The surface covered by the binder in this study belongs to a DUF930 domain-containing protein from Hyphomicrobiales. It is largely helical, with contributions from a short stretch of strand and from loops, and it mixes nonpolar side chains with polar and charged ones, including several arginines.

The target had the sequence: MRRLACALALLLSSAPCSAADAGLAASLRRLEPETRFHQLCDIETMRRIQEEGGPLKPDRMVMDAIRPATATGDTLSGSGAAIRSGGKWYRLAFSCRATGDRMRVLALTYRVGAAIPQKDWESYGLWR

The starting design, a 63-residue minibinder, had the sequence: MKRYILLKRVPGYLEFEDDDGEKVYVFENLVDPDVDLDDPDEVFDNLYEKYGIDFDDEDSILR

Structure prediction before any mutation:
């Protein structure tokens, strides 16, 4: 009873506390759709990595550090992204599907890879 | 024109409050890496310099 009613119908927490925040939604709507897509997926990816409860606490993400990200239809993906956690940058691959208005994430997968050697940061547009 | 107070900083964006008590959200990746994100004047000056965005102007679009 509680599992079904609470989990499915009412409080998809991702909507009310983040993307459904009226101020955040208004700020997303000010962005042109392509930029909105990038910011939406950026925020959701970092939030999900943090929610996993692992060692990483990401505070920045760059989608096109090593290679450009690609948008095809409603899916934005990249195999050369990077996230920063604890003063280090890590390789990141991700795939993010959003609604047509780029206001909500429908599906997101990611894989965090190895730390990027500091000697490579500048050439990838990464910083300390 | 308007003054902003940083309320909180989460992964991906900053939440500010303006002089009218309204929430304004800034996506960190739109701001240059060398800007002090804890300093609202630097953040909003950077957005204005970089994109021409004036948050007091409702017709402005944050590119």
């Amino acid at each position: 009873m509680r599992r079904l009613a609470c989990a499915l119908a009412l409080l998809l927490s991702s909507a009310p506390c983040s993307a459904a925040d009226a101020g955040l939604a208004a700020s997303l709507r000010r962005l042109e759709p392509e930029t909105r897509f990038h910011q939406l997926c950026d925020i959701e990816t970092m939030r999900r990595i943090q929610e996993e409860g692992g060692p990483l606490k990401p505070d920045r993400m760059v989608m096109d550090a090593i290679r450009p990200a690609t948008a095809t239809g409603d899916t934005l993906s990249g195999s050369g992204a990077a996230i920063r956690s604890g003063g280090k940058w890590y390789r990141l691959a991700f795939s993010c599907r959003a609604t047509g208005d780029r206001m909500r994430v429908l599906a997101l997968t990611y894989r965090v890879g190895a730390a990027i050697p500091q000697k490579d940061w500048e050439s990838y547009g990464l910083w300390r | 024109m308007k003054r902003y107070i940083l309320l909180k900083r989460v992964p991906g964006y900053l939440e500010f409050e303006d002089d009218d008590g309204e929430k304004v959200y800034v996506f960190e990746n739109l701001v240059d890496p060398d800007v002090d994100l804890d300093d609202p004047d630097e953040v909003f000056d950077n957005l204005y310099e970089k994109y021409g965005i004036d948050f007091d102007d409702e017709d402005s679009i944050l590119r």

All structures and effects on binding described here came from computational prediction, not from laboratory experiments. Each mutant was built on the best design then available, termed the template, and compared with it. Substitutions always refer to the binder, and target residues are identified as such.

The loop substitution N29W was predicted to destabilize the complex with the target. Neither the starting design nor the mutant could be placed on the target with confidence, so no particular contact could be blamed. The starting design remained the template.

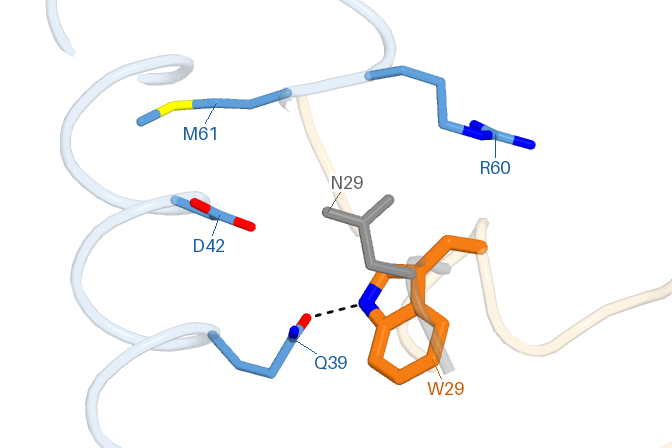
N29W beside target Q39, D42, R60 and M61, with the old side chain in gray, the new one in orange and target residues in blue. These views use one predicted model apiece and draw its polar contacts as dashes; some don't hold up in repeat predictions, and the text doesn't count them.

What F55P produced, in another loop, was tighter predicted binding. The complex now adopted a well-defined arrangement, although P55 made no consistent contact with the target. Proline restricts the backbone and may have favored a suitable loop shape, but the contacts did not explain the gain. This mutant became the template.

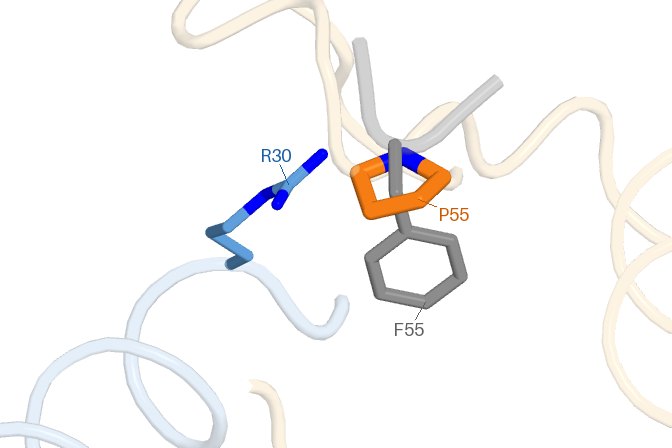
F55P shown with target R30.

For the E28I mutant, binding was expected to be weaker than the template's. E28, a loop residue, had lain against target R60, forming a salt bridge and a backbone hydrogen bond with it. Isoleucine cannot pair with that positive charge, which may be why the mutant's position on the target became uncertain. Glutamate was retained.

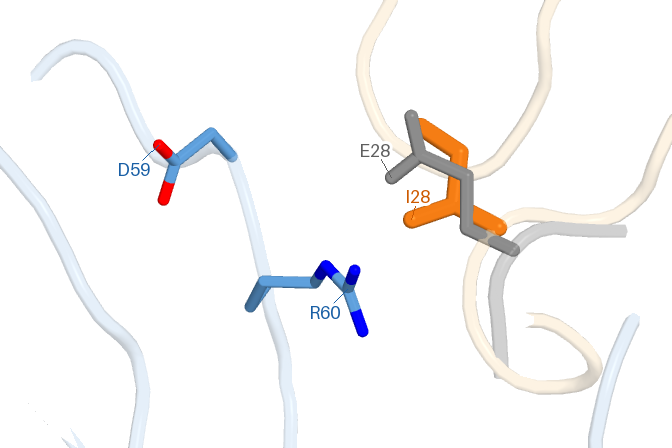
E28I shown with target D59 and R60.

P11D destabilized the modelled complex and was set aside. The loop proline had rested on target M46, a good nonpolar match, whereas aspartate only grazed target Q50. Contacts also shifted elsewhere. Binder Y13 lost target I43 and gained A20, while binder F27 left target S27 and L31. New hydrogen bonds from binder Y25 and N29 apparently did not make up for the disturbed packing.

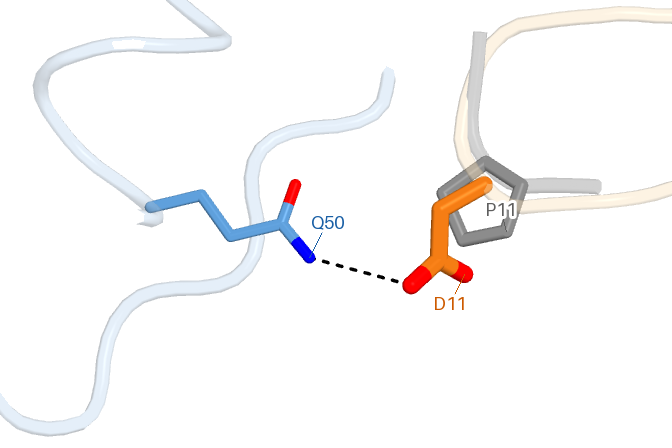
P11D shown with target Q50, with the old binder laid onto the new pose.

The loop substitutions G12Y+N29E+I53M+R63Q together gave far weaker predicted binding, and the binder could no longer be placed reliably. N29 had formed hydrogen bonds with target D42, R60 and the backbone of M61, so a glutamate there might have been repelled by D42. Tyrosine might also have crowded the space where G12 skimmed target I43 and M46. I53 had made no lasting contact, and R63 had only brushed target E32. No single substitution could be held responsible, and none was kept.

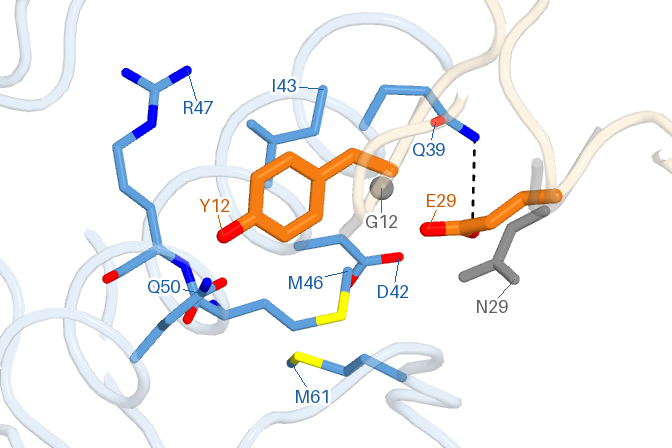
N29E and G12Y shown with target Q39, D42, I43, M46, R47, Q50 and M61.

With I53Y, binding was expected to be much stronger than the template's. Where isoleucine had not engaged the target, tyrosine packed against target R30, plausibly because a broad aromatic ring suits the long chain and flat, charged head of arginine. Backbone hydrogen bonds also appeared between binder L62 and target R30, and between binder Y25 and target S27. The substitution was carried forward.

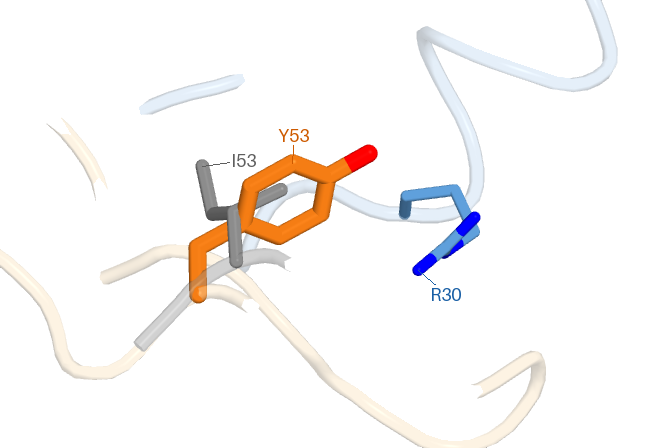
I53Y shown with target R30.

E28I, introduced into this new template, was predicted to destabilize the complex. Isoleucine still lay against target R60, but the salt bridge was gone, as was the hydrogen bond from binder N29 to the same arginine. Binder Y25 gained contacts with target A20, and the backbone of binder V31 bonded to target R60. In this background the lost interactions seemed to outweigh the new ones, and E28 stayed.

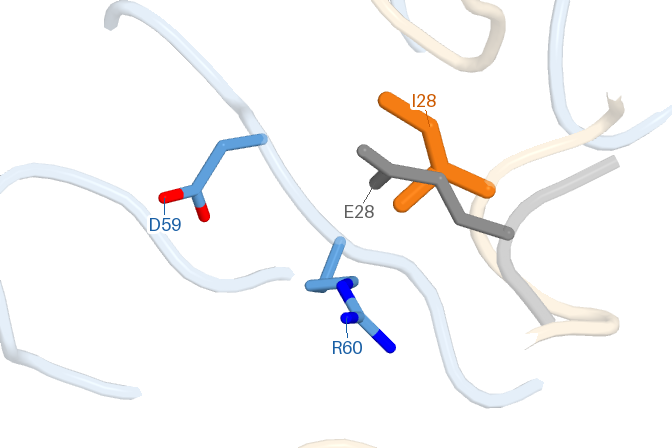
E28I in the Y53-containing template, shown with target D59 and R60.

L30E produced much weaker computed binding and was discarded. The loop leucine had packed against target T35 and Q39, and with glutamate no dependable arrangement of the complex emerged. Although both partners are polar, they also present carbon surfaces that leucine can cover. A carboxylate there would probably have had to shed water without finding an opposite charge.

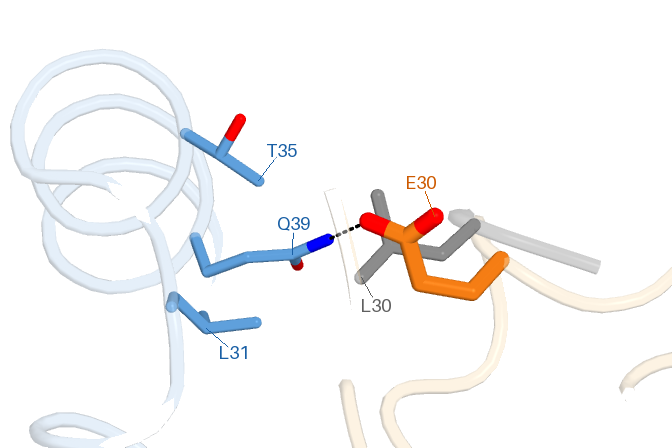
L30E shown with target L31, T35 and Q39.

The P11L mutant was expected to bind more weakly than the template. Leucine preserved the contact with target M46 and reached further, to target R47 and Q50, so the contacts alone did not account for the decline. Since aspartate had also fared worse here, proline's constraint on the loop may have mattered more than added surface. P11 was retained.

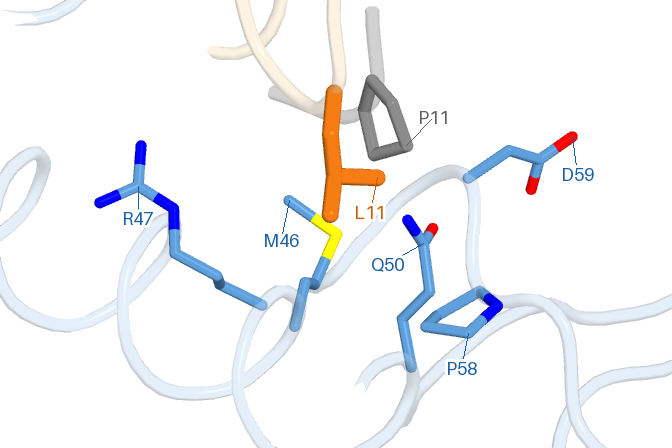
P11L shown with target M46, R47, Q50, P58 and D59.

L62I, in the binder's C-terminal loop, stabilized the predicted complex and entered the template. Both residues packed on target L31 and formed backbone-to-backbone hydrogen bonds with target R30 and E32, so the gain involved no new partner. Isoleucine, which branches close to the main chain, favors an extended conformation and may have supported this strand-like pairing.

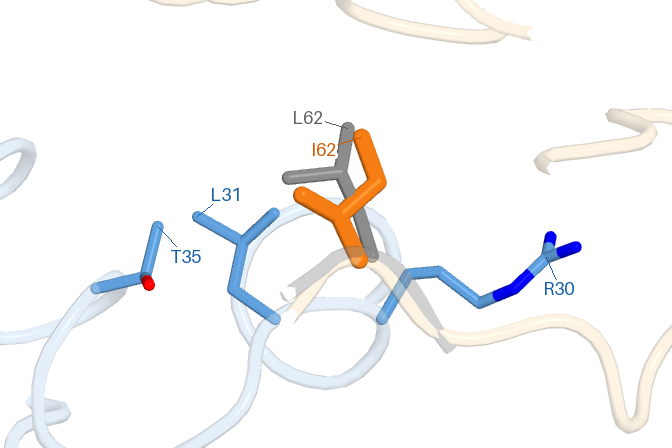
L62I shown with target R30, L31 and T35.

What F27Y produced, in the binder's third strand, was far weaker predicted binding. F27 sat among target L24, S27, L28, L31, Q39 and I43, a largely nonpolar pocket. Tyrosine kept these neighbors and added a hydrogen bond to target S27, while binder P33 reached target W127 and binder Y53 bonded to target R30. The likely cost was that of fitting and burying a hydroxyl in a site suited to a plain ring. The mutant was not adopted.

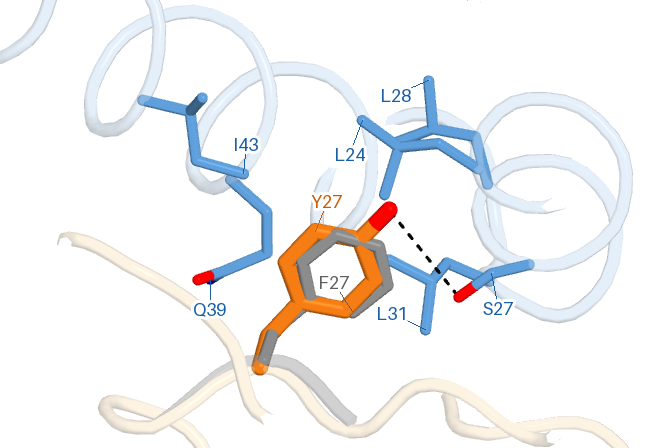
F27Y shown with target L24, S27, L28, L31, Q39 and I43.

For the L14E mutant, expected binding was on par with the template's. This position in the second strand made no sustained contact with the target as either residue, which probably explained its tolerance of a charge. Binder P33 came to rest on target W127 without evident benefit, and the template was unchanged.

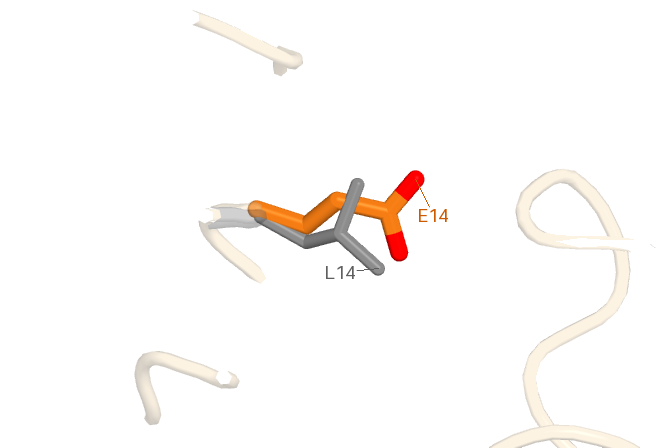
L14E, with no target residue close enough to be drawn.

The combination V10F+D19E+E28I+P55V was predicted to stabilize the complex. Position 10, in the first strand, and position 19, in a loop, had no regular target partner before or after. I28 again packed on target R60 at the expense of the salt bridge and of the bond from binder N29 to that arginine. Whereas P55 had only skimmed target R30, the backbone of V55 formed a hydrogen bond with it, and binder Y53 gained one too. Closer engagement of R30 may have offset E28I, which had been unfavorable alone, but the individual effects could not be separated. All four substitutions passed into the template.

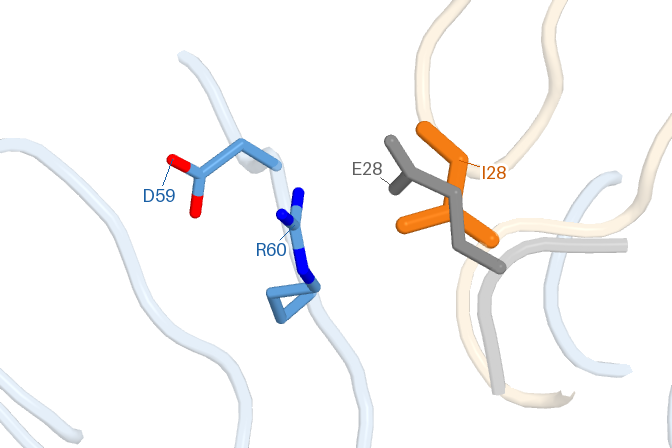
E28I, one substitution of this combination, shown with target D59 and R60.

F27Q led to much weaker modelled binding and was rejected. Glutamine formed a hydrogen bond with target S27 and still lay against L28 and Q39, but it lost the ring's contacts with target L24, L31 and I43. Binder Y25 also ceased to pack on target S27. A smaller, polar side chain apparently left the pocket poorly filled.

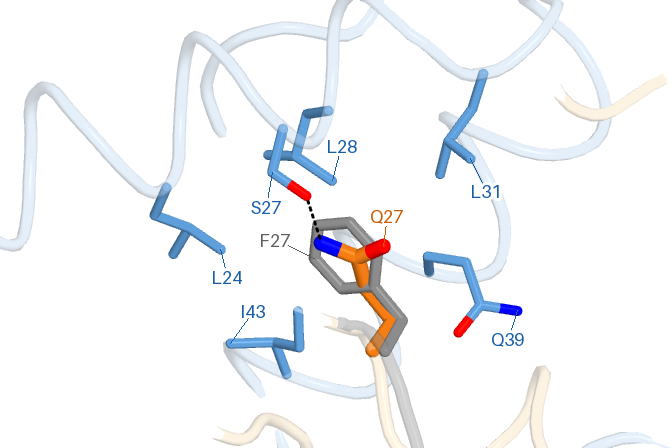
F27Q shown with target L24, S27, L28, L31, Q39 and I43.

With F10R+P11W+V55F+S60I, binding was expected to be far weaker than the template's. Position 10 still had no firm contact. W11 spread across target M46, R47 and Q50 and formed a hydrogen bond with Q50, and F55 preserved the backbone bond to target R30. The backbone bond from loop residue S60 to target R30 disappeared with isoleucine, however, as did that from binder Y25 to target S27. These losses, or the removal of P11, could each have contributed. The set was dropped.

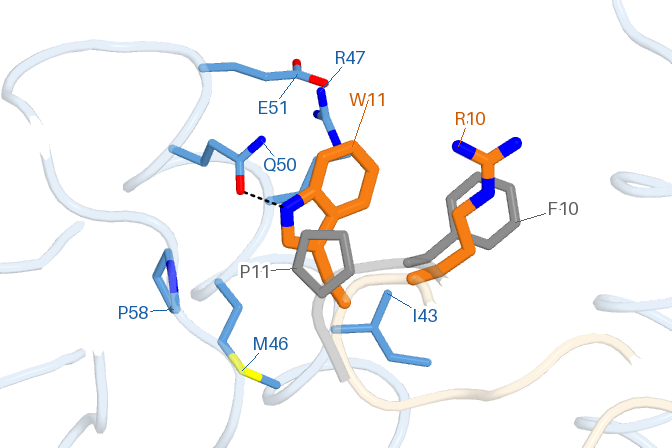
P11W and F10R shown with target I43, M46, R47, Q50, E51 and P58.

F27Y, made in the current template, strongly destabilized the computed complex. The ring kept the same neighbors, and this time tyrosine formed a hydrogen bond with the backbone of target L24. Neither this partner nor the earlier one seemed to repay the burial of a polar group, in agreement with the glutamine result. F27 was retained.

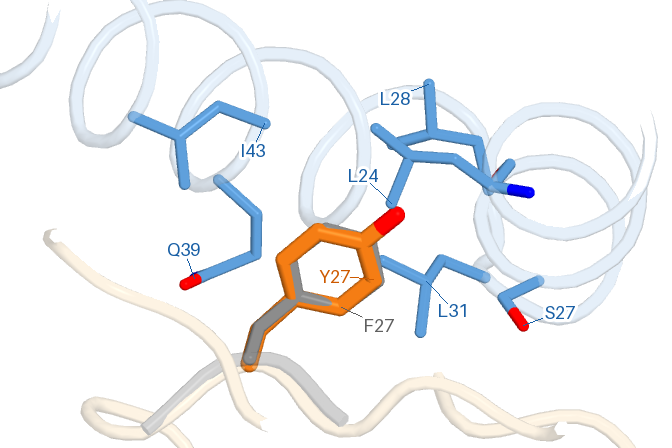
F27Y in the later template, shown with target L24, S27, L28, L31, Q39 and I43.

E58F, in the C-terminal loop, produced far weaker predicted binding and was not kept. Both residues made only glancing contact with target R30, but the mutant lost the packing and hydrogen bond between binder Y53 and that arginine. Binder Y25 also stopped packing on target S27, although binder L30 gained target L31. Glutamate may have helped indirectly, by offering a negative charge near R30 or by maintaining the loop's shape.

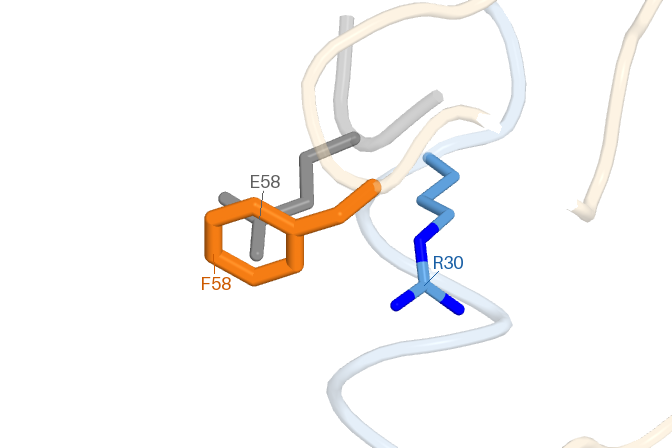
E58F shown with target R30.

The L37V mutant was expected to bind about as well as the template. The loop leucine had made only marginal contact with target R60, and the shorter valine made none that persisted. That contact evidently contributed little, and the template was left as it was.

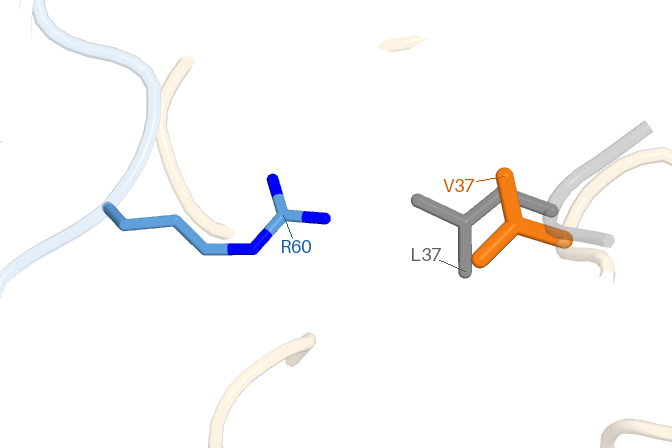
L37V shown with target R60.

Y53H greatly destabilized the predicted complex and was rejected. Tyrosine had both packed on target R30 and formed a hydrogen bond with it, whereas the smaller histidine did not stay in contact with the target. The backbone bonds from binder D54 and S60 to target R30 vanished too, as did the packing of binder Y25 on target S27. Together with the gain from I53Y, this suggested that tyrosine helped hold the arginine within the surrounding loop.

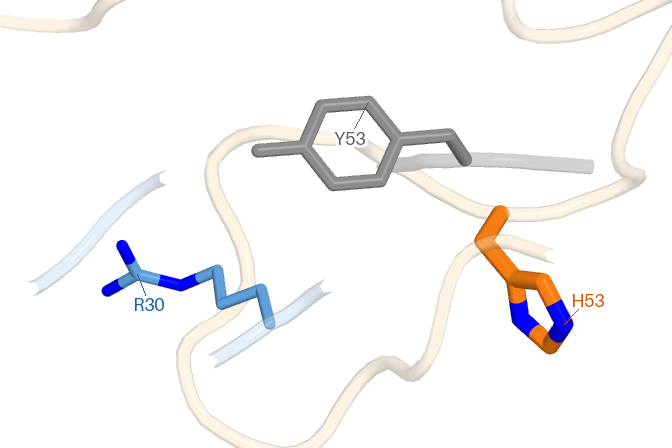
Y53H shown with target R30.

The best design overall was therefore the template obtained with V10F+D19E+E28I+P55V, which differed from the start by V10F+D19E+E28I+I53Y+F55V+L62I. It was predicted to bind far more strongly than the starting design, through a confidently modelled interface.

Its sequence was: MKRYILLKRFPGYLEFEDEDGEKVYVFINLVDPDVDLDDPDEVFDNLYEKYGYDVDDEDSIIR

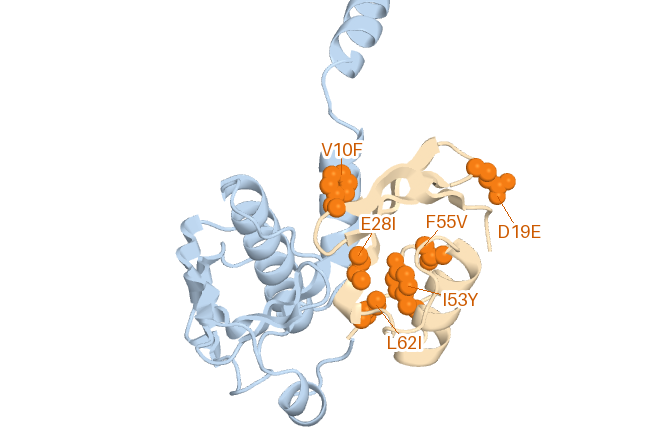
The whole final complex, with the target in pale blue, the binder in pale orange and the side chains that differ from the start as orange spheres.

Taken together, the predictions favored a binder anchored at a nonpolar pocket and at target R30. The pocket, lined by target L24, L28, L31 and I43, called for phenylalanine at binder position 27, with Y13 and Y25 covering adjacent helical surface. Target R30 was best served by tyrosine at position 53, glutamate nearby at 58, and a loop offering backbone hydrogen bonds from positions 54, 55, 57 and 60. Isoleucine was preferred to leucine at 62, against target L31. Proline suited position 11, over target M46, and leucine suited position 30, against target Q39, while N29 supplied hydrogen bonds to target D42 and the backbone of M61. Positions 14 and 37 tolerated the changes tried, and isoleucine at 28 was accepted only in combination. The predictions argued against polar groups at 27, acidic residues at 11 or 30, added bulk at 11, and changes that loosened the loop's hold on target R30.